Researcher: The target is an RNA polymerase sigma-70 region 4 domain-containing protein from Alphaproteobacteria, possibly just one domain of it: MEQSASGPEQERNAAIYVAVMDGATFGQLAEKYGISRVRVKKAYAREREKAWEARRRGESSYRDRPFPADV

The starting binder is a nanobody: QVQLQESGGGLVQAGGSLRLSCAASGRTLSINVTGWFRQAPGKEREFVAAINLITGRTKYVDSVKGRFTISRDNSKNTVYLEMNSLKPEDTAVYYCGAQPAGRRGGSDESYYDYWGQGTQVTVSS

Backbone model:
């Protein structure tokens, strides 16, 4: 059973997902947040699964955004 | 939750150089983009440059390309605007702003949640 992330951790993980979708690498995010690249990869995978499940429920997800960020 | 402070403004002769700094404090891990905007007397505030603090990707308004360089030092939570070959039309108050994650436009001032108080740059001919 996977434990829910705390409020600050949930915020970080959502930001990791968004940043990867905008072109950040796991290494860059590991450096930014002071956590291992493995933990960044796990956070990304978990958030991706949440986005997939939201899409299946008919809710918006970050993956449905129409354009990449300009910076 | 994030405070921004500009510094480095001043009076300089045309053709000269200045480096502006934007120091961030507070919840600095919550911001992903820092940008510079400027406002000249009698004009609307305009975009100058922005940088993605994670990827290092940058964007500039056309009028400053080749003359201005935006850069970051994440260990100091500081973003710089190095301004070279300054012209009288660069005279303005320069503001730094910052965006949280998930915003899509570095040049769109409405996406910036945090702002500094501004620093005056005056370029004399």
């Amino acid at each position: 059973m996977e434990q829910s992330a705390s409020g600050p951790e949930q915020e970080r993980n959502a930001a990791i997902y968004v940043a990867v979708m905008d072109g950040a690498t796991f290494g860059q995010l590991a450096e930014k947040y002071g956590i291992s690249r493995v933990r960044v990869k796990k956070a990304y995978a978990r958030e991706r699964e949440k986005a997939w499940e939201a899409r299946r429920r008919g809710e918006s997800s970050y993956r449905d955004r129409p354009f990449p960020a300009d910076v | 939750q994030v405070q921004l402070q500009e510094s480095g403004g001043g009076l300089v002769q045309a053709g000269g150089s200045l480096r502006l700094s934007c120091a961030a404090s507070g919840r600095t891990l919550s911001i992903n983009v820092t940008g510079w905007f400027r406002q000249a007397p009698g004009k609307e505030r305009e975009f100058v440059a922005a940088i993605n603090l994670i990827t290092g990707r940058t964007k500039y308004v056309d009028s400053v390309k080749g003359r201005f360089t935006i850069s970051r030092d994440n260990s100091k939570n500081t973003v710089y605007l190095e301004m070279n070959s300054l012209k009288p039309e660069d005279t303005a108050v320069y503001y730094c702003g910052a965006q949280p994650a998930g915003r899509r436009g570095g040049s769109d001032e409405s996406y910036y949640d945090y702002w500094g108080q501004g620093t005056q740059v005056t370029v004399s001919s």

Where do they meet?

Modeller: The site combines a helical face of the target, including Glu11, Asp22, Gln28, Leu29, Lys32 and Tyr33, with loops, notably the tail ending in Asp70 and Val71. Numbering runs sequentially along each chain, without an antibody scheme. Every structure and outcome here is predicted, and none is measured.

Researcher: The starting design is our template, the best so far. What does Ile54→Tyr do in the binder's CDR2?

Modeller: It ranks far worse. Ile54 rests against the target's Gln28, Leu29 and Lys32, and its backbone hydrogen-bonds to Gln28. With tyrosine, the complex has no reliable placement. A large, rigid ring may not fit where a compact branched side chain does.

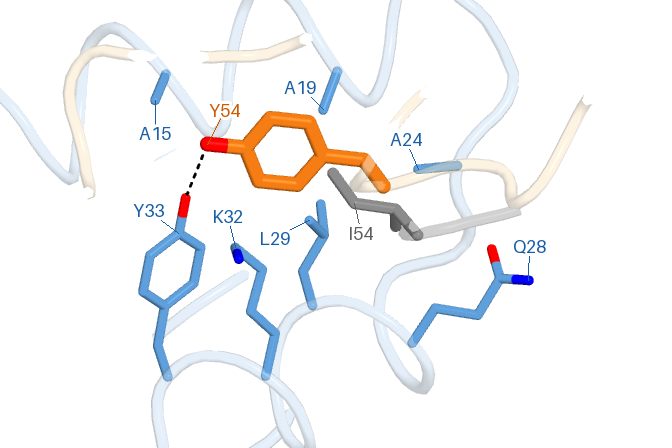
Ile54→Tyr near the target's Gln28, Leu29 and Lys32, with the old side chain gray, the new one orange and target residues blue. These views use one predicted model apiece and draw its polar contacts as dashes; the discussion ignores those that don't recur across predictions.

Researcher: And Arg57→Val, in the same loop?

Modeller: Predicted binding is much worse. Arg57 lies along the target's Asp70 and Val71, while the valine variant finds no dependable pose. Valine probably lacks the reach, and it removes a positive charge beside an acidic tail.

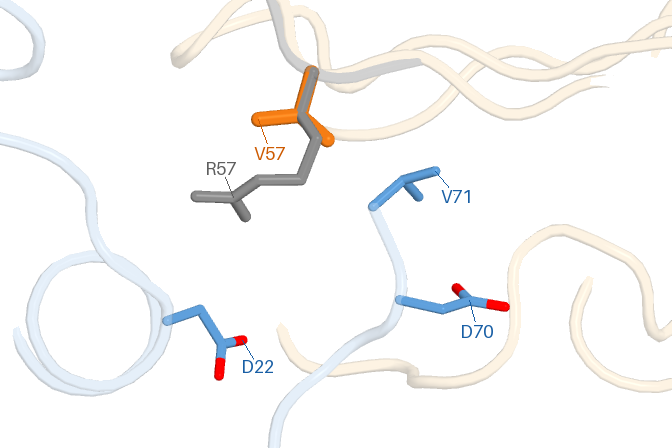
Arg57→Val laid onto the template's pose, with the target's Asp22, Asp70 and Val71.

Researcher: What about Ile54→Phe?

Modeller: This also ranks far below the template. Isoleucine's packing against the target's Gln28, Leu29 and Lys32 gives way to an uncertain pose. Phenylalanine has no hydroxyl, so tyrosine's trouble seems to go beyond its polar tip, perhaps to the ring itself.

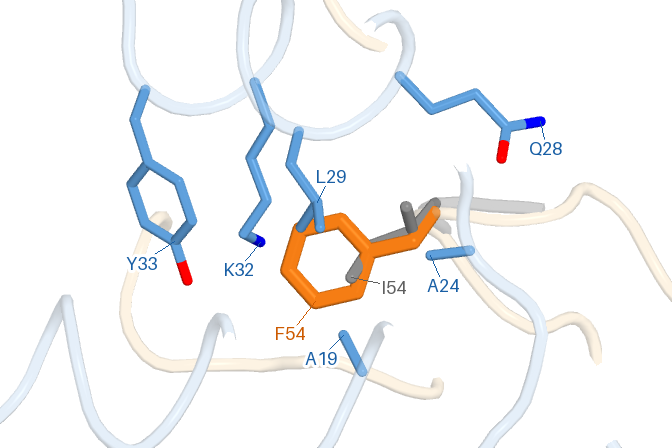
Ile54→Phe laid onto the template's pose, near the target's Gln28, Leu29 and Lys32.

Researcher: How does Arg104→Pro fare in CDR3?

Modeller: It ranks worse. Arg104 forms a salt bridge with the target's Asp22, leans on Phe67 and shares a backbone hydrogen bond with Asp70, though it also sits near the like-charged Arg65. The proline variant cannot be placed with confidence. Proline has neither the charge nor a backbone NH, and it restricts the loop, so several causes are plausible.

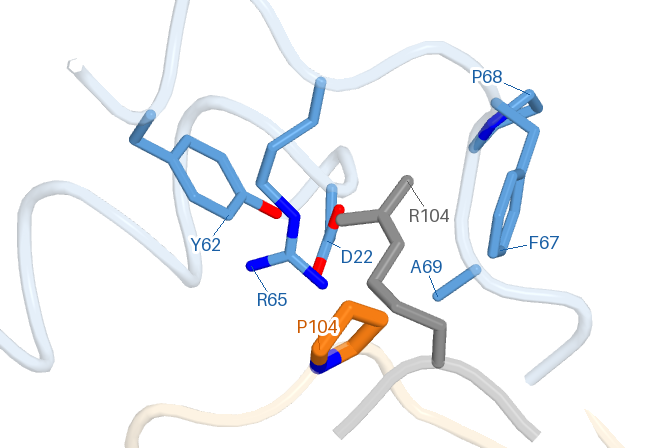
Arg104→Pro laid onto the template's pose, near the target's Asp22, Arg65 and Phe67.

Researcher: What happens with Gly102→Gln, nearby in CDR3?

Modeller: The ranking is essentially unchanged. Glycine's backbone hydrogen-bonds to the target's Arg65, whereas glutamine only brushes Glu11, Ala14, Ala15, Val18 and Tyr62. There appears to be room for a side chain but little gain from this one, and the template keeps glycine.

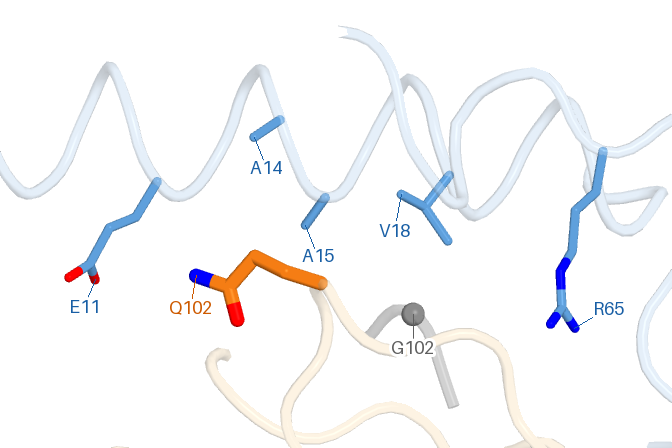
Gly102→Gln with the target's Glu11, Ala14, Ala15, Val18 and Arg65.

Researcher: And Lys59→Arg in CDR2?

Modeller: The design is predicted to bind worse. Lysine makes a salt bridge with the target's Asp70, and arginine keeps that bridge while adding packing against the same residue. These contacts do not explain the decline.

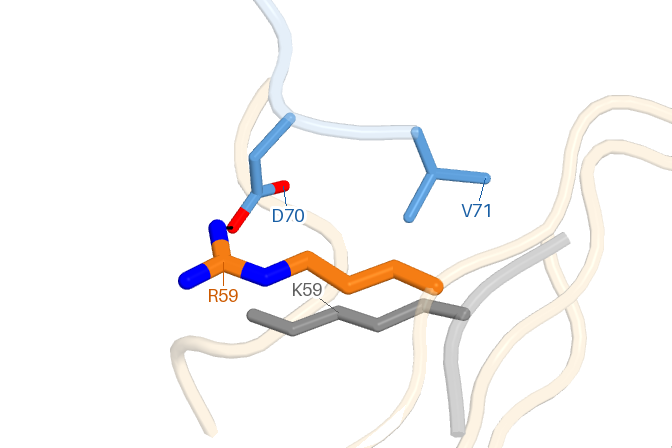
Lys59→Arg beside the target's Asp70 and Val71.

Researcher: What does Leu29→Phe do in the binder's CDR1?

Modeller: It ranks much worse. The binder's Leu29 nestles against the target's Lys32 and Tyr33, with a backbone hydrogen bond to that lysine. Phenylalanine leaves the docking uncertain. It is hydrophobic too, so its larger, flatter shape is the likely difficulty.

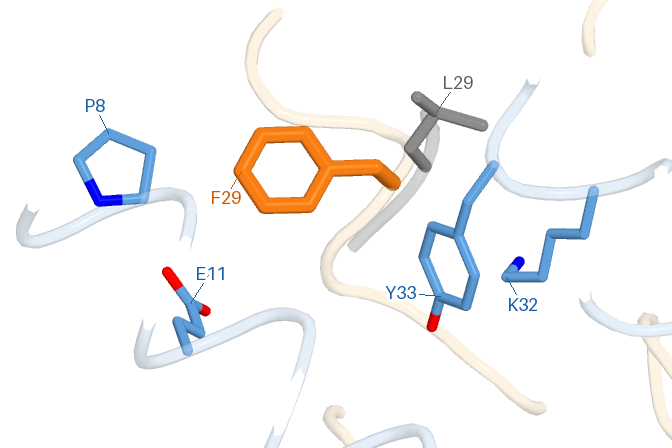
The binder's Leu29→Phe near the target's Pro8, Glu11, Lys32 and Tyr33.

Researcher: How about Arg104→Tyr?

Modeller: The ranking falls a long way, and no trustworthy pose emerges. A tyrosine could in principle stack on the target's Phe67, but it cannot replace arginine's salt bridge to Asp22. Unlike proline it has a backbone NH, so retaining that group is not enough.

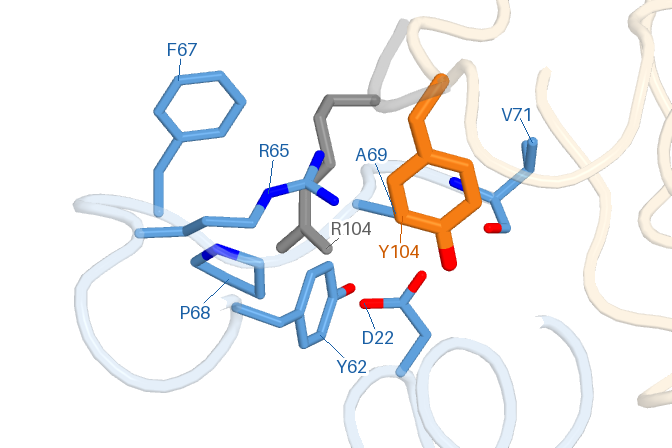
Arg104→Tyr laid onto the template's pose, near the target's Asp22, Arg65 and Phe67.

Researcher: And the binder's Leu29→Ser?

Modeller: It is predicted to bind far worse, with no settled position on the target. Serine is probably too small and polar to cover the target's Lys32 and Tyr33 as leucine does. Together with phenylalanine, it suggests that this spot suits a medium-sized aliphatic side chain.

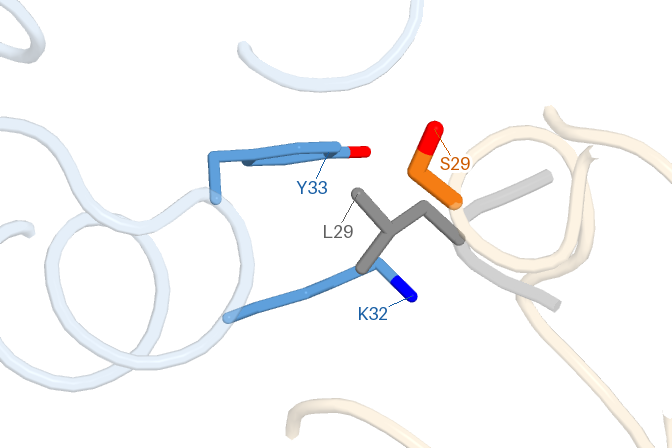
The binder's Leu29→Ser beside the target's Lys32 and Tyr33.

Researcher: What comes of Gly105→Arg in CDR3?

Modeller: It ranks far behind the template. Gly105 only grazes the target's Asp70, and although a positive charge might seem to suit that neighbour, the variant's pose is unreliable. The contacts offer little explanation; the loop may need glycine's small size or backbone freedom.

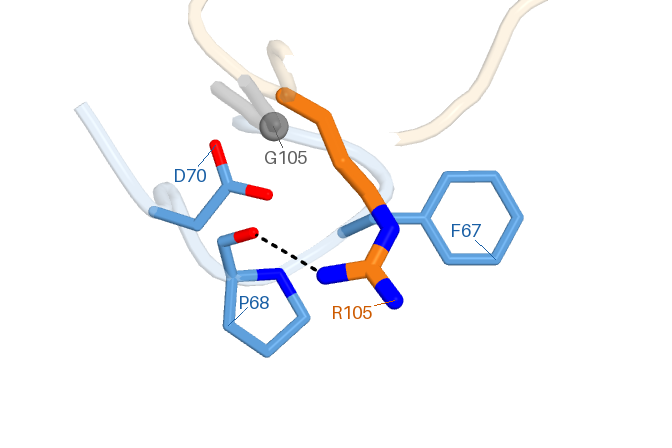
Gly105→Arg near the target's Phe67, Pro68 and Asp70.

Researcher: What about Arg104→Ser?

Modeller: Predicted binding is again much worse, and the placement is doubtful. Serine is too short to take over arginine's contacts with the target's Asp22 and Phe67. Proline, tyrosine and serine differ widely, yet all lack a long, positively charged side chain, which is probably what this position needs.

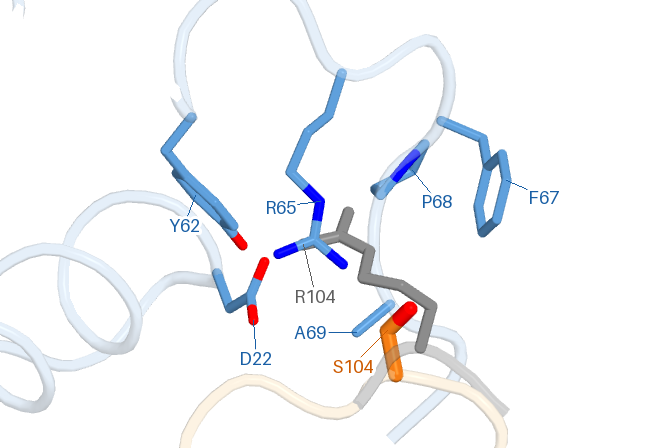
Arg104→Ser laid onto the template's pose, near the target's Asp22, Arg65 and Phe67.

Researcher: And Arg103→Lys, next door?

Modeller: That substitution ranks better and becomes the template. Arginine has only glancing contact with the target's Arg65 and Ala69, and lysine is just as lightly engaged with Val18 and Asp22. Meanwhile the binder's Lys59 loses its salt bridge to Asp70. Shifting a positive charge from Arg65 toward Asp22 might help, but such faint contacts do not account for the gain.

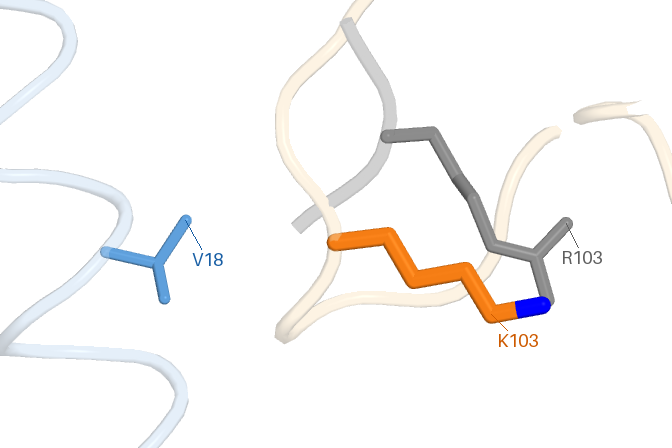
Arg103→Lys with the target's Val18.

Researcher: With Lys103 in place, what does Ile54→Trp do?

Modeller: It ranks far worse. The complex has no clear arrangement once tryptophan replaces the isoleucine packed against the target's Gln28, Leu29 and Lys32. All three aromatic replacements fare alike, consistent with a surface that does not accommodate rings.

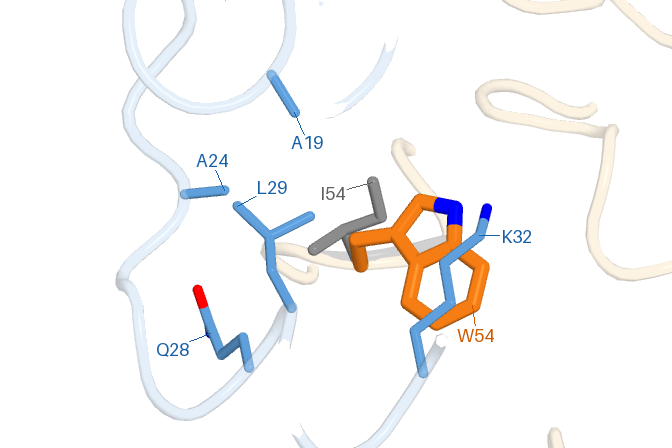
Ile54→Trp laid onto the template's pose, near the target's Gln28, Leu29 and Lys32.

Researcher: How does Asn32→Asp fare in the binder's CDR1?

Modeller: It is predicted to bind better, so it is carried forward. In the template, asparagine makes only marginal contact with the target's Lys32; aspartate forms a salt bridge with it. The two side chains are nearly the same size, so the added charge is the likely benefit. Elsewhere, the binder's Arg104 stops packing against the target's Arg65.

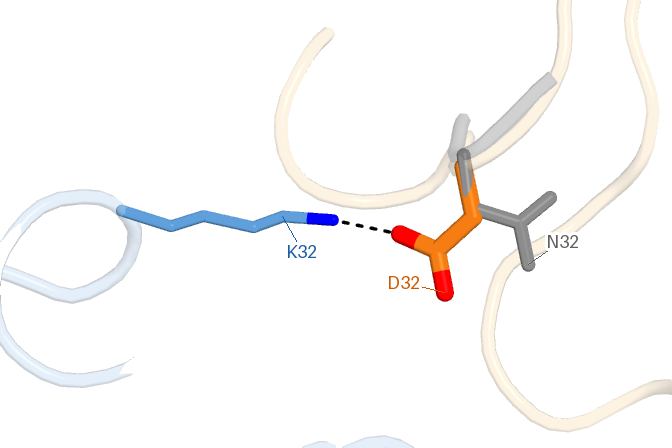
The binder's Asn32→Asp beside the target's Lys32.

Researcher: And Ser107→Trp in CDR3?

Modeller: It ranks about level with the template. Serine hydrogen-bonds to the target's Asp70 through both backbone and side chain, while tryptophan makes no lasting contact, and the binder's Lys59 also loses its packing on Asp70. Those interactions seem dispensable here, but nothing is gained and serine stays.

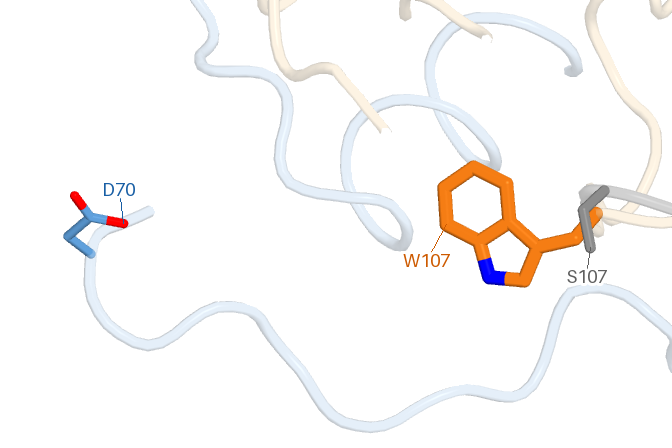
Ser107→Trp near the target's Asp70.

Researcher: What does Val33→Arg do in the binder's CDR1?

Modeller: The design ranks better, and Arg33 joins Lys103 and Asp32 in the template. Valine simply packs against the target's Val71. Arginine preserves that packing, hydrogen-bonds to Val71's backbone and forms a salt bridge with Asp22. The binder's Arg57 also gains a hydrogen bond to the backbone of the target's Ala69. Arginine's length and charge plausibly let it link the helix to the tail.

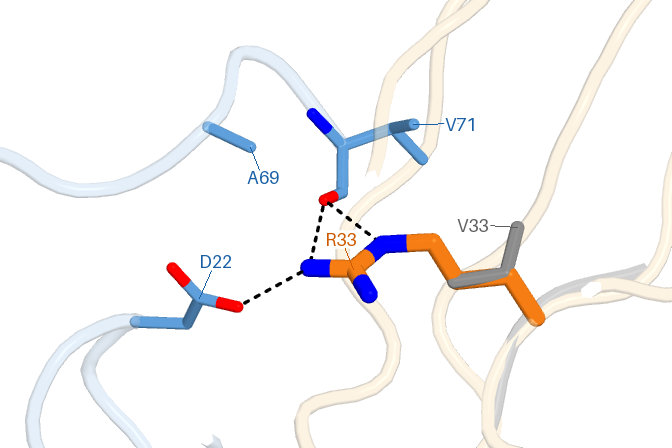
The binder's Val33→Arg with the target's Asp22, Ala69 and Val71.

Researcher: What about Ile31→Val, also in CDR1?

Modeller: Predicted binding hardly changes. Either residue hydrogen-bonds to the target's Lys32 through its backbone, so trimming the side chain apparently matters little. The template keeps isoleucine.

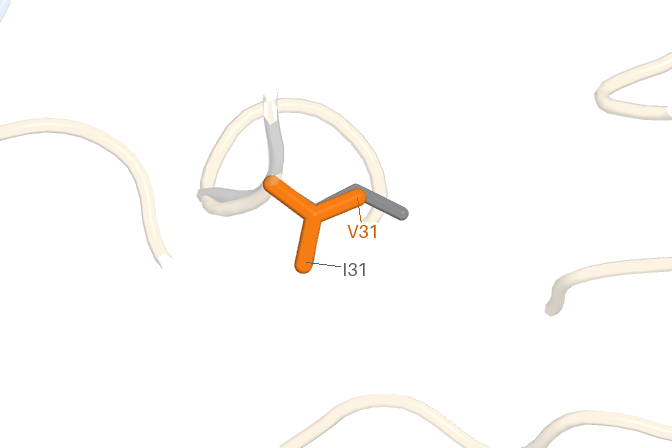
Ile31→Val, with no target residue close enough to be drawn.

Researcher: And Ile54→Glu?

Modeller: It ranks far worse, without a credible pose. Glutamate might be expected to pair with the target's Lys32, but isoleucine packs against that residue, Gln28 and Leu29, and a charged group probably suits this snug spot poorly. With the aromatic results, this suggests that both shape and hydrophobicity matter.

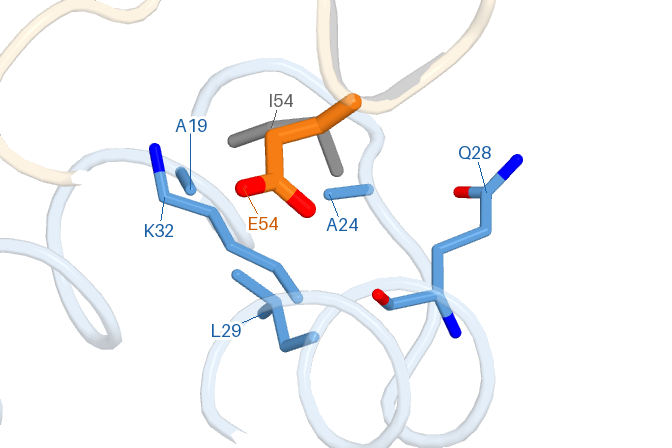
Ile54→Glu laid onto the template's pose, near the target's Gln28, Leu29 and Lys32.

Researcher: Which design comes out best overall?

Modeller: The one carrying Asn32→Asp, Val33→Arg and Arg103→Lys. It ranks far better than the start, and its interface is predicted with confidence.

Its sequence is: QVQLQESGGGLVQAGGSLRLSCAASGRTLSIDRTGWFRQAPGKEREFVAAINLITGRTKYVDSVKGRFTISRDNSKNTVYLEMNSLKPEDTAVYYCGAQPAGKRGGSDESYYDYWGQGTQVTVSS

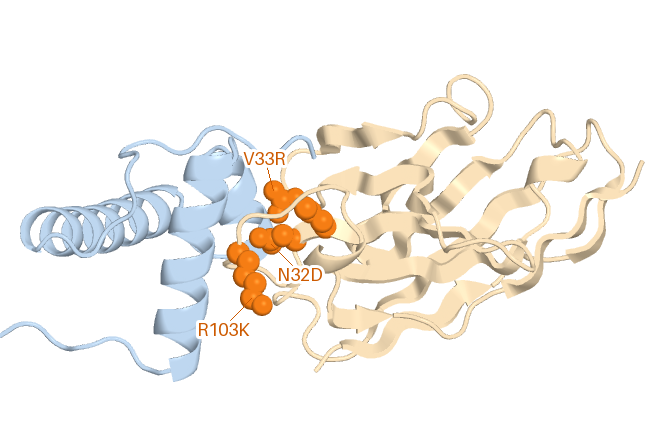
The whole final complex, with the target pale blue, the binder pale orange and side chains that differ from the start as orange spheres.

Researcher: So what does this target want from a binder?

Modeller: On the helical face, the predictions favor aliphatic packing: the binder's Leu29 against the target's Lys32 and Tyr33, and Ile54 against the target's Gln28, Leu29 and Lys32. They also favor aspartate at binder position 32, which gains a salt bridge to the target's Lys32 when introduced, although that bridge is not among the final model's main contacts.

Around the target's acidic residues, they favor long, positive side chains. The binder's Arg33 and Arg104 both pair with Asp22, Arg57 holds the tail at Ala69 and Val71, and Lys59 again bridges to Asp70 in the final model. The binder's Arg27 pairs with the target's Glu11, though no round tests it. Lysine is preferred to arginine at binder positions 59 and 103, for unclear reasons, while 31, 102 and 107 tolerate the substitutions tried.

The predictions argue against rings or glutamate at binder position 54, phenylalanine or serine at 29, and giving up the arginine at 57 or 104. They also disfavor arginine in place of Gly105, so a nearby acidic residue on the target is not reason enough to add a positive charge.